Biochemist: The target is a PTS EIIB type-4 domain-containing protein from Bacteria candidate phyla, possibly just one domain of it: MFILRVDDRLIHGQVIAGWVRPLGIERLILSSDAIAPDEWLRKAYTLAVPDDISLAILTLDETIRSLGKGHPEKLMVVVESVADAKYLIDNGLGVEDLNLGCIGYREGRMEITPYIYLDADEMKLLVQIGRNGIKVEARALPNSPPVDVLAVIRSRQ

The starting minibinder is: MSEQEKIEKSLEKVITIAEYLLDNEDMKENQIQVLEILKKFASKSTDPEKKKKAQEVIEKSLKDLSQ

A model of the two together, with the target as the first chain:
């Protein structure tokens, strides 16, 4: 099992309690070029995760190298943006699905679900991801009905 | 992105972490350490709304830790 998730808050209570623990995720990777080199943000996110969960905080390139020849059986990678997810995918991160968890409101963004807002550039990137055969889904919880994000984007064009 | 915008985004992230830890009894030592990080980022913020939110979380954290 390998989950790639976009969440603009990265790791928070819903990620741990709603996704990591119920699915039995063995390894959690926070992949961010902003967080990984920042000593204080690294410490804050490390402190946010219970000690019994394996966490790595890596740059995008470190993430690609870490996963290059093998994957843990139950892995979750969290990125803060659609652009970061596309970067990982373009550089060989093999996934069947992209999970959009939380992408907050900002001027210029259109509502896709109550928890997912996207601007034109983000929608374009997601369409490109979909051309690779990757399903782009929004789910509140692992058992929730998925929203087909690409179908919603298409319906509004 | 300006350095001030980076500070404000970092503050938002640390506020979110601190709020999560308020609800988690098993992580009080972690809460103490995150509180110090929160104060550090809040002192650099110039956004009144984010500073107010940070102060509210700091006050709630101190009250929770004193019990």
């Amino acid at each position: 099992m390998f989950i790639l998730r976009v969440d603009d808050r990265l790791i928070h209570g819903q990620v741990i309690a709603g996704w990591v623990r119920p699915l039995g995720i063995e390894r959690l990777i926070l992949s961010s070029d902003a967080i990984a080199p920042d000593e204080w943000l690294r410490k804050a996110y490390t402190l946010a995760v219970p000690d019994d969960i394996s966490l790595a905080i890596l740059t995008l390139d470190e993430t690609i190298r870490s996963l290059g020849k093998g994957h843990p059986e139950k892995l979750m990678v969290v990125v803060e943006s659609v652009a970061d997810a596309k970067y990982l995918i373009d550089n060989g991160l093999g996934v069947e699905d992209l999970n959009l968890g939380c992408i907050g409101y900002r001027e210029g963004r259109m509502e896709i679900t109550p928890y997912i807002y996207l601007d034109a550039d983000e929608m374009k990137l997601l369409v490109q991801i979909g051309r690779n055969g990757i399903k782009v889904e929004a789910r509140a919880l692992p058992n929730s009905p998925p929203v087909d994000v690409l179908a919603v984007i298409r319906s509004r064009q | 992105m300006s350095e001030q915008e980076k500070i404000e985004k970092s503050l938002e992230k640390v506020i979110t972490i601190a709020e999560y830890l308020l609800d988690n009894e098993d992580m009080k030592e972690n809460q103490i350490q995150v509180l110090e990080i929160l104060k550090k980022f809040a002192s650099k913020s110039t956004d009144p709304e984010k500073k107010k939110k940070a102060q509210e979380v700091i006050e709630k954290s101190l009250k929770d830790l004193s019990q």

Structural biologist: All structures here are computed models, and the binding outcomes are predicted from them rather than measured.

Biochemist: The first step is I17Y, in the binder's first helix. What happens?

Structural biologist: A large predicted loss, so the starting design remains the running best. Ile17 nestles against the target's Ala44, Tyr45 and Ala48, whereas the tyrosine version cannot be placed reliably on the target. Alanines let a helix approach closely, probably leaving too little room for an aromatic ring.

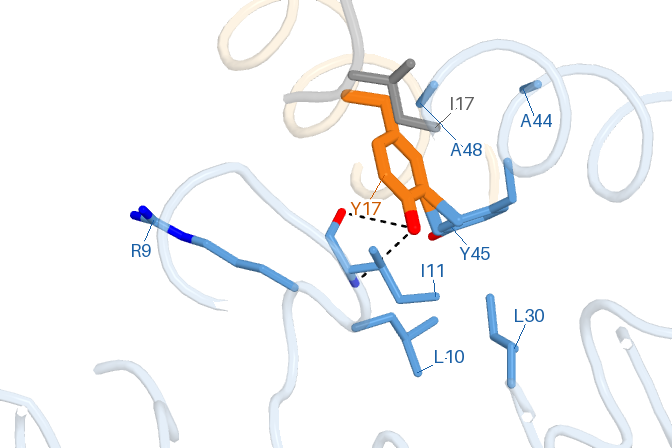
The I17Y swap near target Ala44, Tyr45 and Ala48, with the old side chain gray, the new one orange and target residues blue. Throughout, dashed lines are the polar contacts of just the one model drawn; some don't hold up in repeat predictions, and the text doesn't count them.

Biochemist: What about I37W, in the second helix?

Structural biologist: It comes out far behind in the prediction and is dropped. Ile37 lies against the target's Trp40, Lys43 and Ala44. Tryptophan keeps those partners and adds Leu47, and the binder's Tyr20 picks up contacts too. However, the binder's Lys40 loses target Trp40, and its Phe41 loses target Leu41. The bulky ring may pry that end of the helix away.

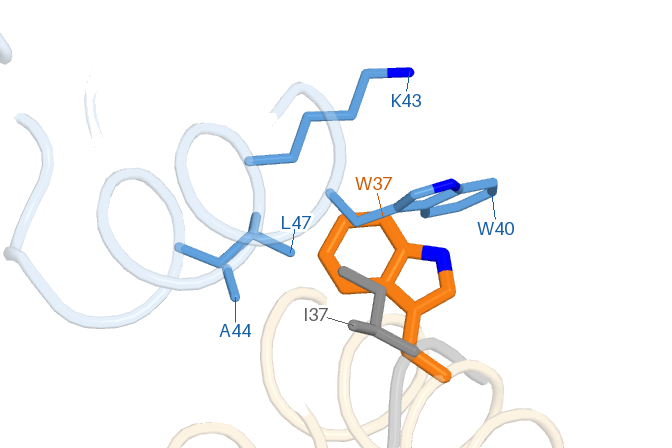
I37W with target Trp40, Lys43, Ala44 and Leu47.

Biochemist: And V34I, in the same helix?

Structural biologist: Predicted affinity holds steady, so valine stays. Val34 touches the target's Leu47, and isoleucine also reaches Ala44. The extra carbon seems to fit without adding much.

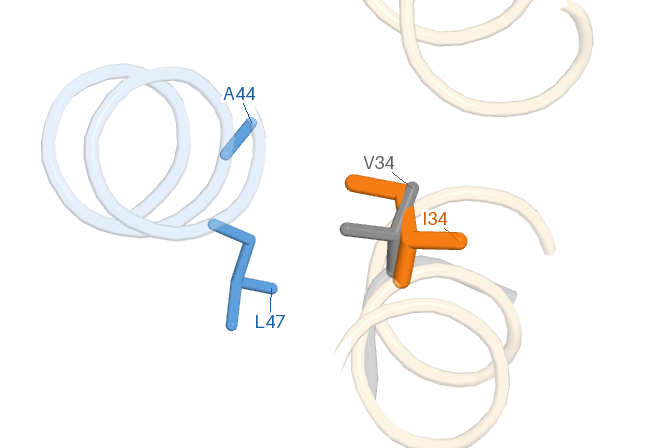
V34I beside target Ala44 and Leu47.

Biochemist: How does K13R fare, in the first helix?

Structural biologist: It is a predicted gain and becomes the running best. Like lysine, arginine lies along the target's Ile35 and Tyr45 and forms a salt bridge with Glu80. Elsewhere, the binder's Tyr20 now meets target His12. Arginine's broad guanidinium group may pair better with the carboxylate, though its unchanged partners don't establish that.

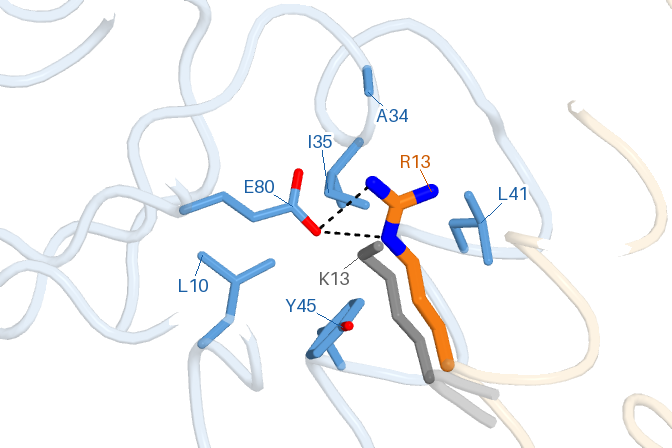
K13R among target Ile35, Leu41, Tyr45 and Glu80.

Biochemist: What does R13M do at that position?

Structural biologist: Predicted affinity falls, and arginine stays. Methionine preserves the contacts with target Ile35 and Tyr45 but has no charge for Glu80, which pairs with the binder's Lys9 instead. The binder's Tyr20 also loses target His12, and its Met27 loses target Val49. The substitute salt bridge apparently doesn't compensate.

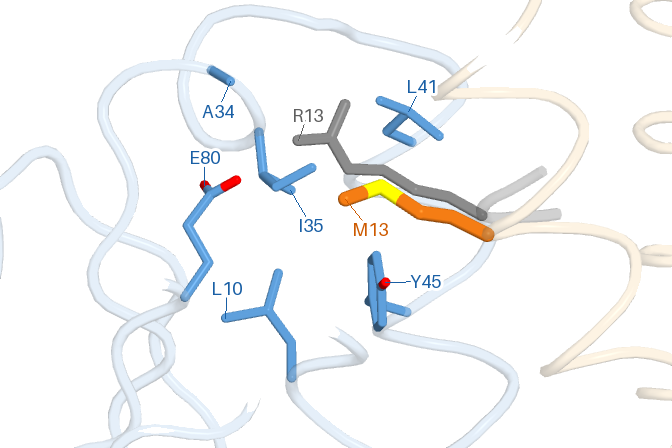
R13M with target Ile35, Tyr45 and Glu80.

Biochemist: Next is F41Y, in the second helix.

Structural biologist: It is predicted to be tolerated, with no advantage, so phenylalanine remains. Either ring rests against the target's Trp40 and Leu41, and the added hydroxyl finds no new partner.

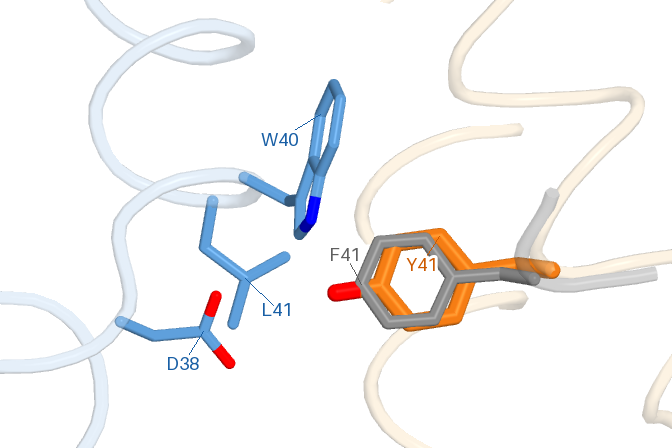
F41Y beside target Asp38, Trp40 and Leu41.

Biochemist: And M27L, in the loop between the helices?

Structural biologist: It comes out level in the prediction and isn't kept. Both side chains cover the target's Ala48, Val49 and Pro50, suggesting that either hydrophobic shape serves. Target Ala48 also trades a contact with the binder's Ile17 for one with its Tyr20.

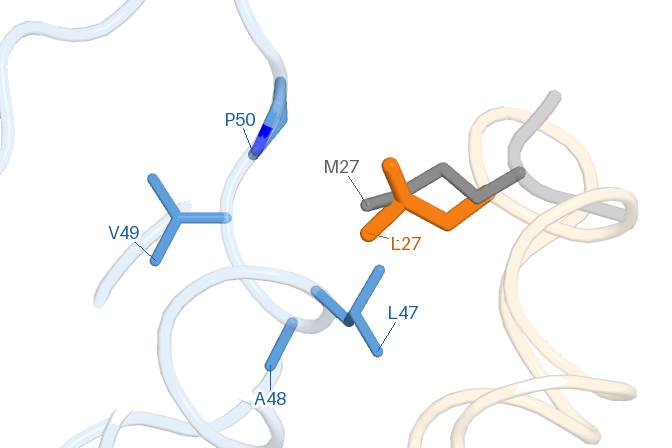
M27L against target Ala48, Val49 and Pro50.

Biochemist: What is the outcome for R13T?

Structural biologist: It is predicted to be very damaging, so Arg13 stays. Threonine touches the target's Leu41 and Tyr45 but reaches neither Ile35 nor Glu80. The binder's Thr16 also loses target Arg9, and its Tyr20 loses target His12. Methionine gives up the charge, while threonine gives up length as well, which suggests that both matter.

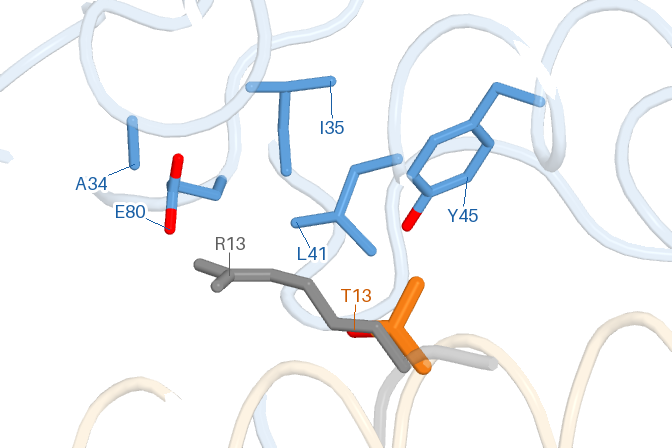
R13T among target Ile35, Leu41, Tyr45 and Glu80.

Biochemist: How about S10G, earlier in that helix?

Structural biologist: Predicted affinity hardly moves, and serine is retained. Ser10 sits against the target's Leu41, which glycine only grazes, so this small contact probably contributes little.

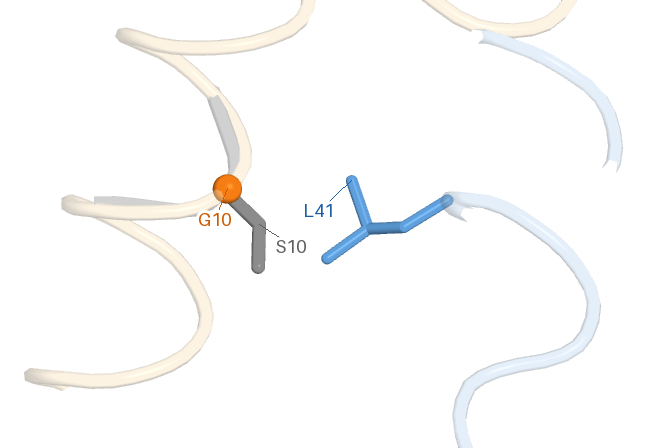
S10G next to target Leu41.

Biochemist: And the charge reversal K9E?

Structural biologist: Neither a predicted gain nor a loss, so it is set aside. The binder's Lys9 only brushes target Glu80, and glutamate has no lasting partner. The binder's Arg13 adds target Leu41 and its Tyr20 adds target Ala48, without evident benefit. Position 9 seems too peripheral for its charge to matter much.

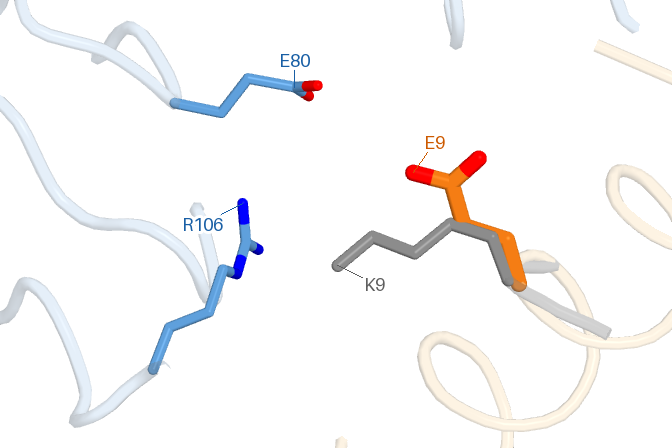
K9E with target Glu80 and Arg106.

Biochemist: What about Y20D, toward the end of the first helix?

Structural biologist: Predicted affinity rises, and this becomes the running best, with Arg13 carried along. Tyr20 leans against the target's His12 and Gly13. Aspartate keeps the His12 contact, hydrogen bonds to the Gly13 backbone and forms a salt bridge with target Arg9. The binder's Arg13 also gains target Leu41. A positive side chain and an available backbone group plausibly suit a small carboxylate better than a ring.

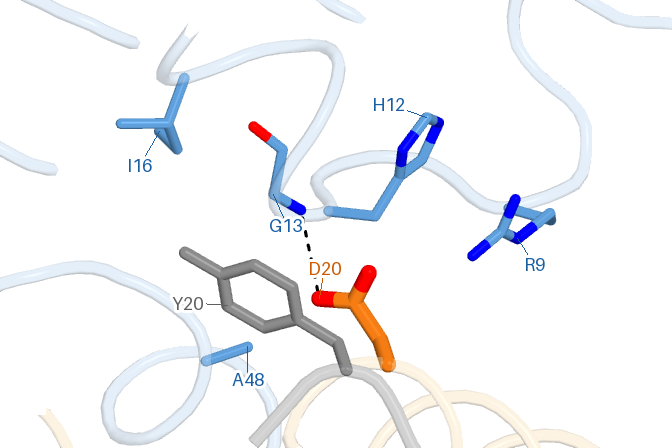
Y20D with target Arg9, His12 and Gly13.

Biochemist: What follows from N24R, in the loop?

Structural biologist: The prediction is essentially unchanged, so asparagine stays. Asn24 has no persistent partner, whereas arginine reaches the target's Gly13 and hydrogen bonds to its Ala48 backbone. The binder's Met27 loses Ala48, however, so the changes may cancel.

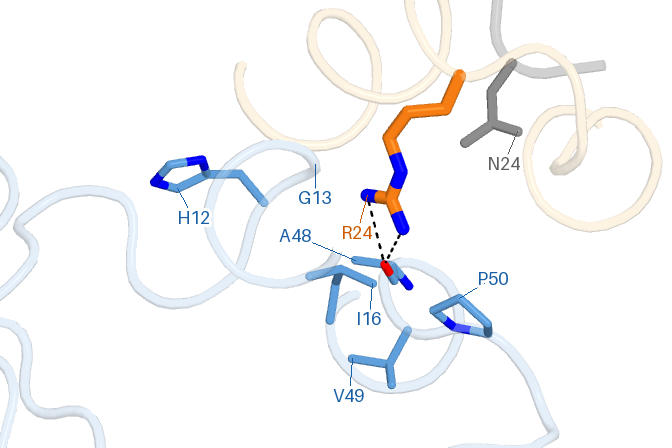
N24R near target Gly13, Ala48, Val49 and Pro50.

Biochemist: And T16N, in the first helix?

Structural biologist: It ties with the running best in the prediction and isn't adopted. Threonine and asparagine both rest against the target's Arg9, and either small polar side chain appears adequate.

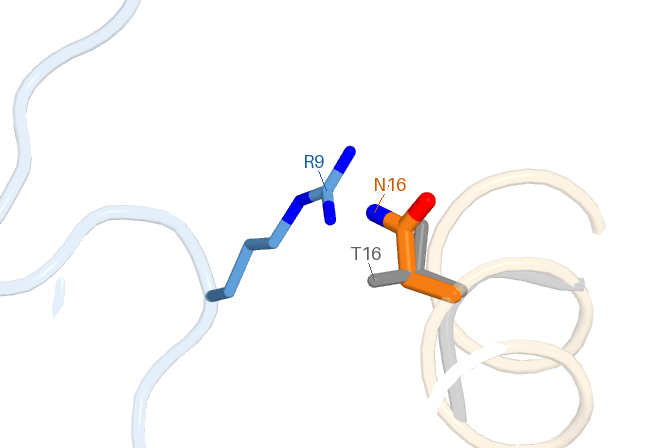
T16N beside target Arg9.

Biochemist: How does I37R do?

Structural biologist: Predicted affinity falls sharply, and isoleucine remains. Where Ile37 fits against the target's Trp40, Lys43 and Ala44, arginine leaves the model with no dependable binding arrangement. Like tryptophan it may be too large, and it would also bring a positive charge close to Lys43.

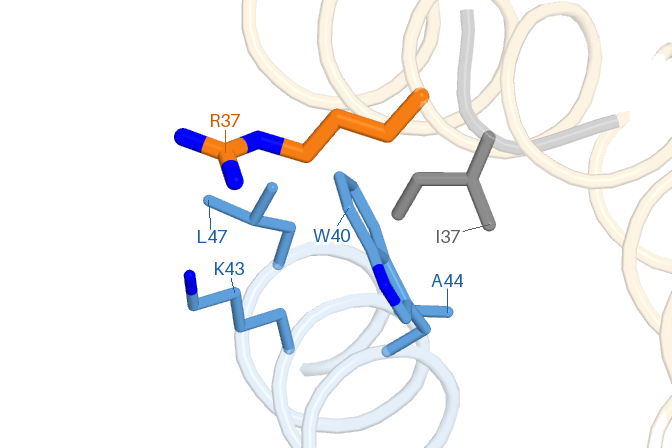
I37R with target Trp40, Lys43, Ala44 and Leu47.

Biochemist: What about D23G, in the loop?

Structural biologist: It is predicted to be neutral and isn't carried forward. Neither Asp23 nor glycine makes sustained contact with the target, so there is probably little to lose.

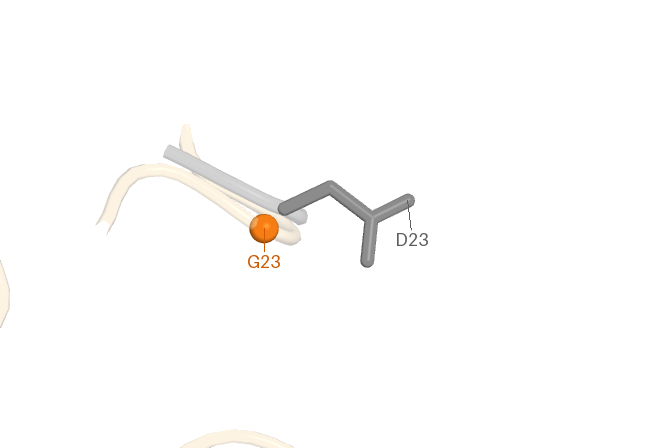
D23G, with no target residue near enough to draw.

Biochemist: And Q33E, in the second helix?

Structural biologist: It comes out about even in the prediction, so glutamine stays. Both touch the target's Leu47, and glutamate adds a salt bridge to Lys43. That pairing may only repay the cost of drawing two charges partly out of water.

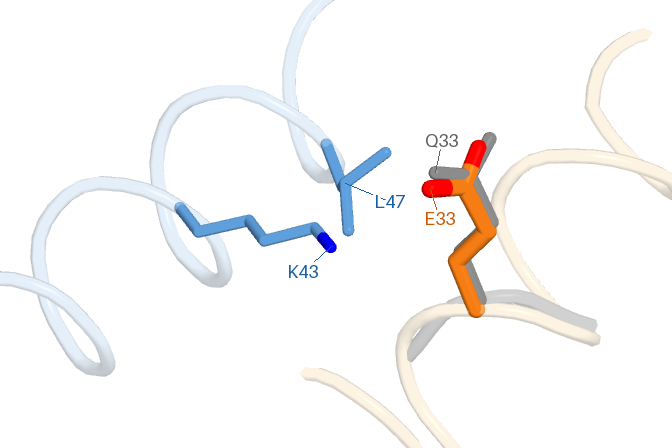
Q33E with target Lys43 and Leu47.

Biochemist: How does its neighbor respond to I32K?

Structural biologist: Predicted affinity is much the same, and isoleucine is kept. Neither side chain steadily engages the target, which likely explains why exchanging a hydrophobic group for a charge matters so little.

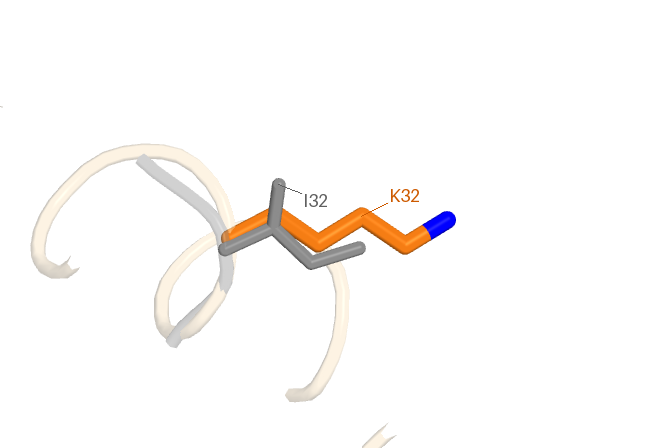
I32K, with no target residue within drawing range.

Biochemist: What does M27L do now that the binder carries Asp20?

Structural biologist: Again it is predicted to be tolerated without a gain, so methionine stays. Leucine covers the same target residues, Ala48, Val49 and Pro50. The binder's Arg13 loses its contact with target Tyr45, at no apparent cost.

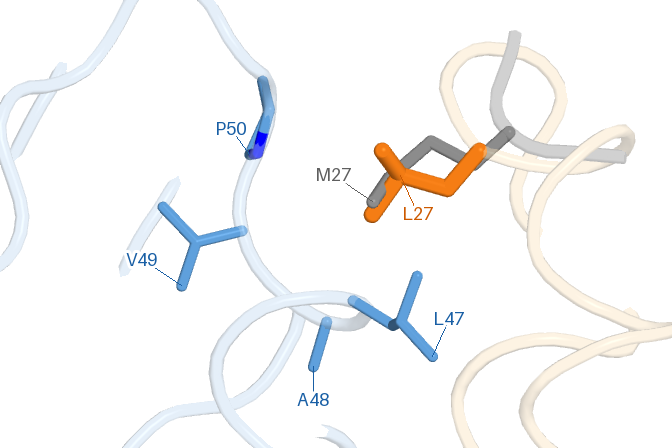
M27L beside target Ala48, Val49 and Pro50.

Biochemist: And I37Y?

Structural biologist: A large predicted loss, and it is dropped. Tyrosine keeps isoleucine's target partners, adds Leu47 and hydrogen bonds to the Trp40 backbone, but the binder shifts. New contacts appear, including a hydrogen bond from the binder's Ser10 to target Asp38. Meanwhile its Ile17 loses target Ala44, Met27 loses target Ala48, and Asp20 loses its hydrogen bond to target Gly13. Making room for the ring seems to unseat more valuable interactions.

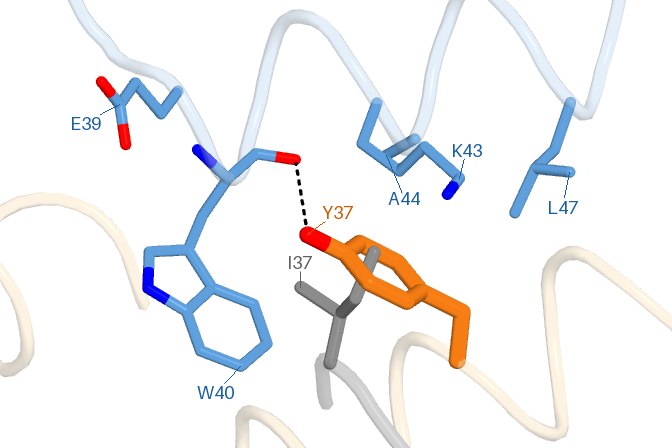
I37Y with target Trp40, Lys43, Ala44 and Leu47.

Biochemist: Which design is best overall?

Structural biologist: The one carrying K13R+Y20D, which comes out ahead of the start in the prediction and has a confidently modeled interface. Its sequence is: MSEQEKIEKSLERVITIAEDLLDNEDMKENQIQVLEILKKFASKSTDPEKKKKAQEVIEKSLKDLSQ

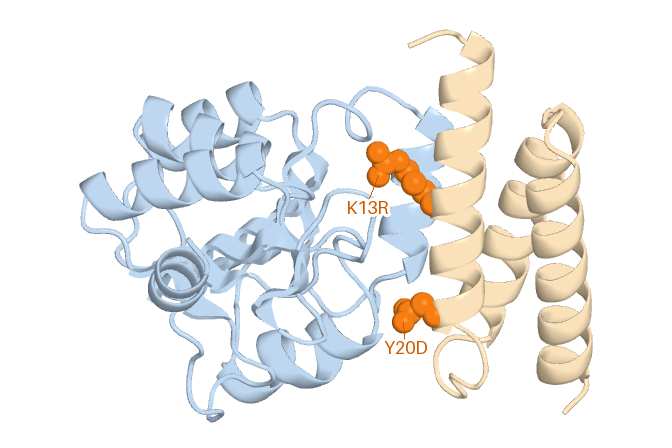
The final complex, with the target pale blue, the binder pale orange and the side chains changed by K13R+Y20D as orange spheres.

Biochemist: So what does this target want from a binder?

Structural biologist: The predictions favor a close hydrophobic fit along the target helix running from Trp40 to Ala48, with isoleucine at binder positions 17 and 37. Around that core, the binder's Phe41 and Lys40 meet target Trp40, while its Asn30, Gln33 and Val34 gather around target Leu47, with Asn30 hydrogen bonding to the backbone. Methionine or leucine at binder position 27 covers target Ala48 to Pro50.

They also favor two well-placed charges. Binder position 13 does best with a long positive side chain, arginine over lysine, lying along target Ile35 and Tyr45 to reach Glu80. Position 20 does better with aspartate than tyrosine, engaging target Arg9 and the Gly13 backbone.

They argue against tyrosine at 17, bulky aromatics or arginine at 37, and uncharged or short side chains at 13. The swaps at binder positions 9, 10, 16, 23, 24 and 32 make little predicted difference, and extra contacts appear to offer little when they displace the ones already in place.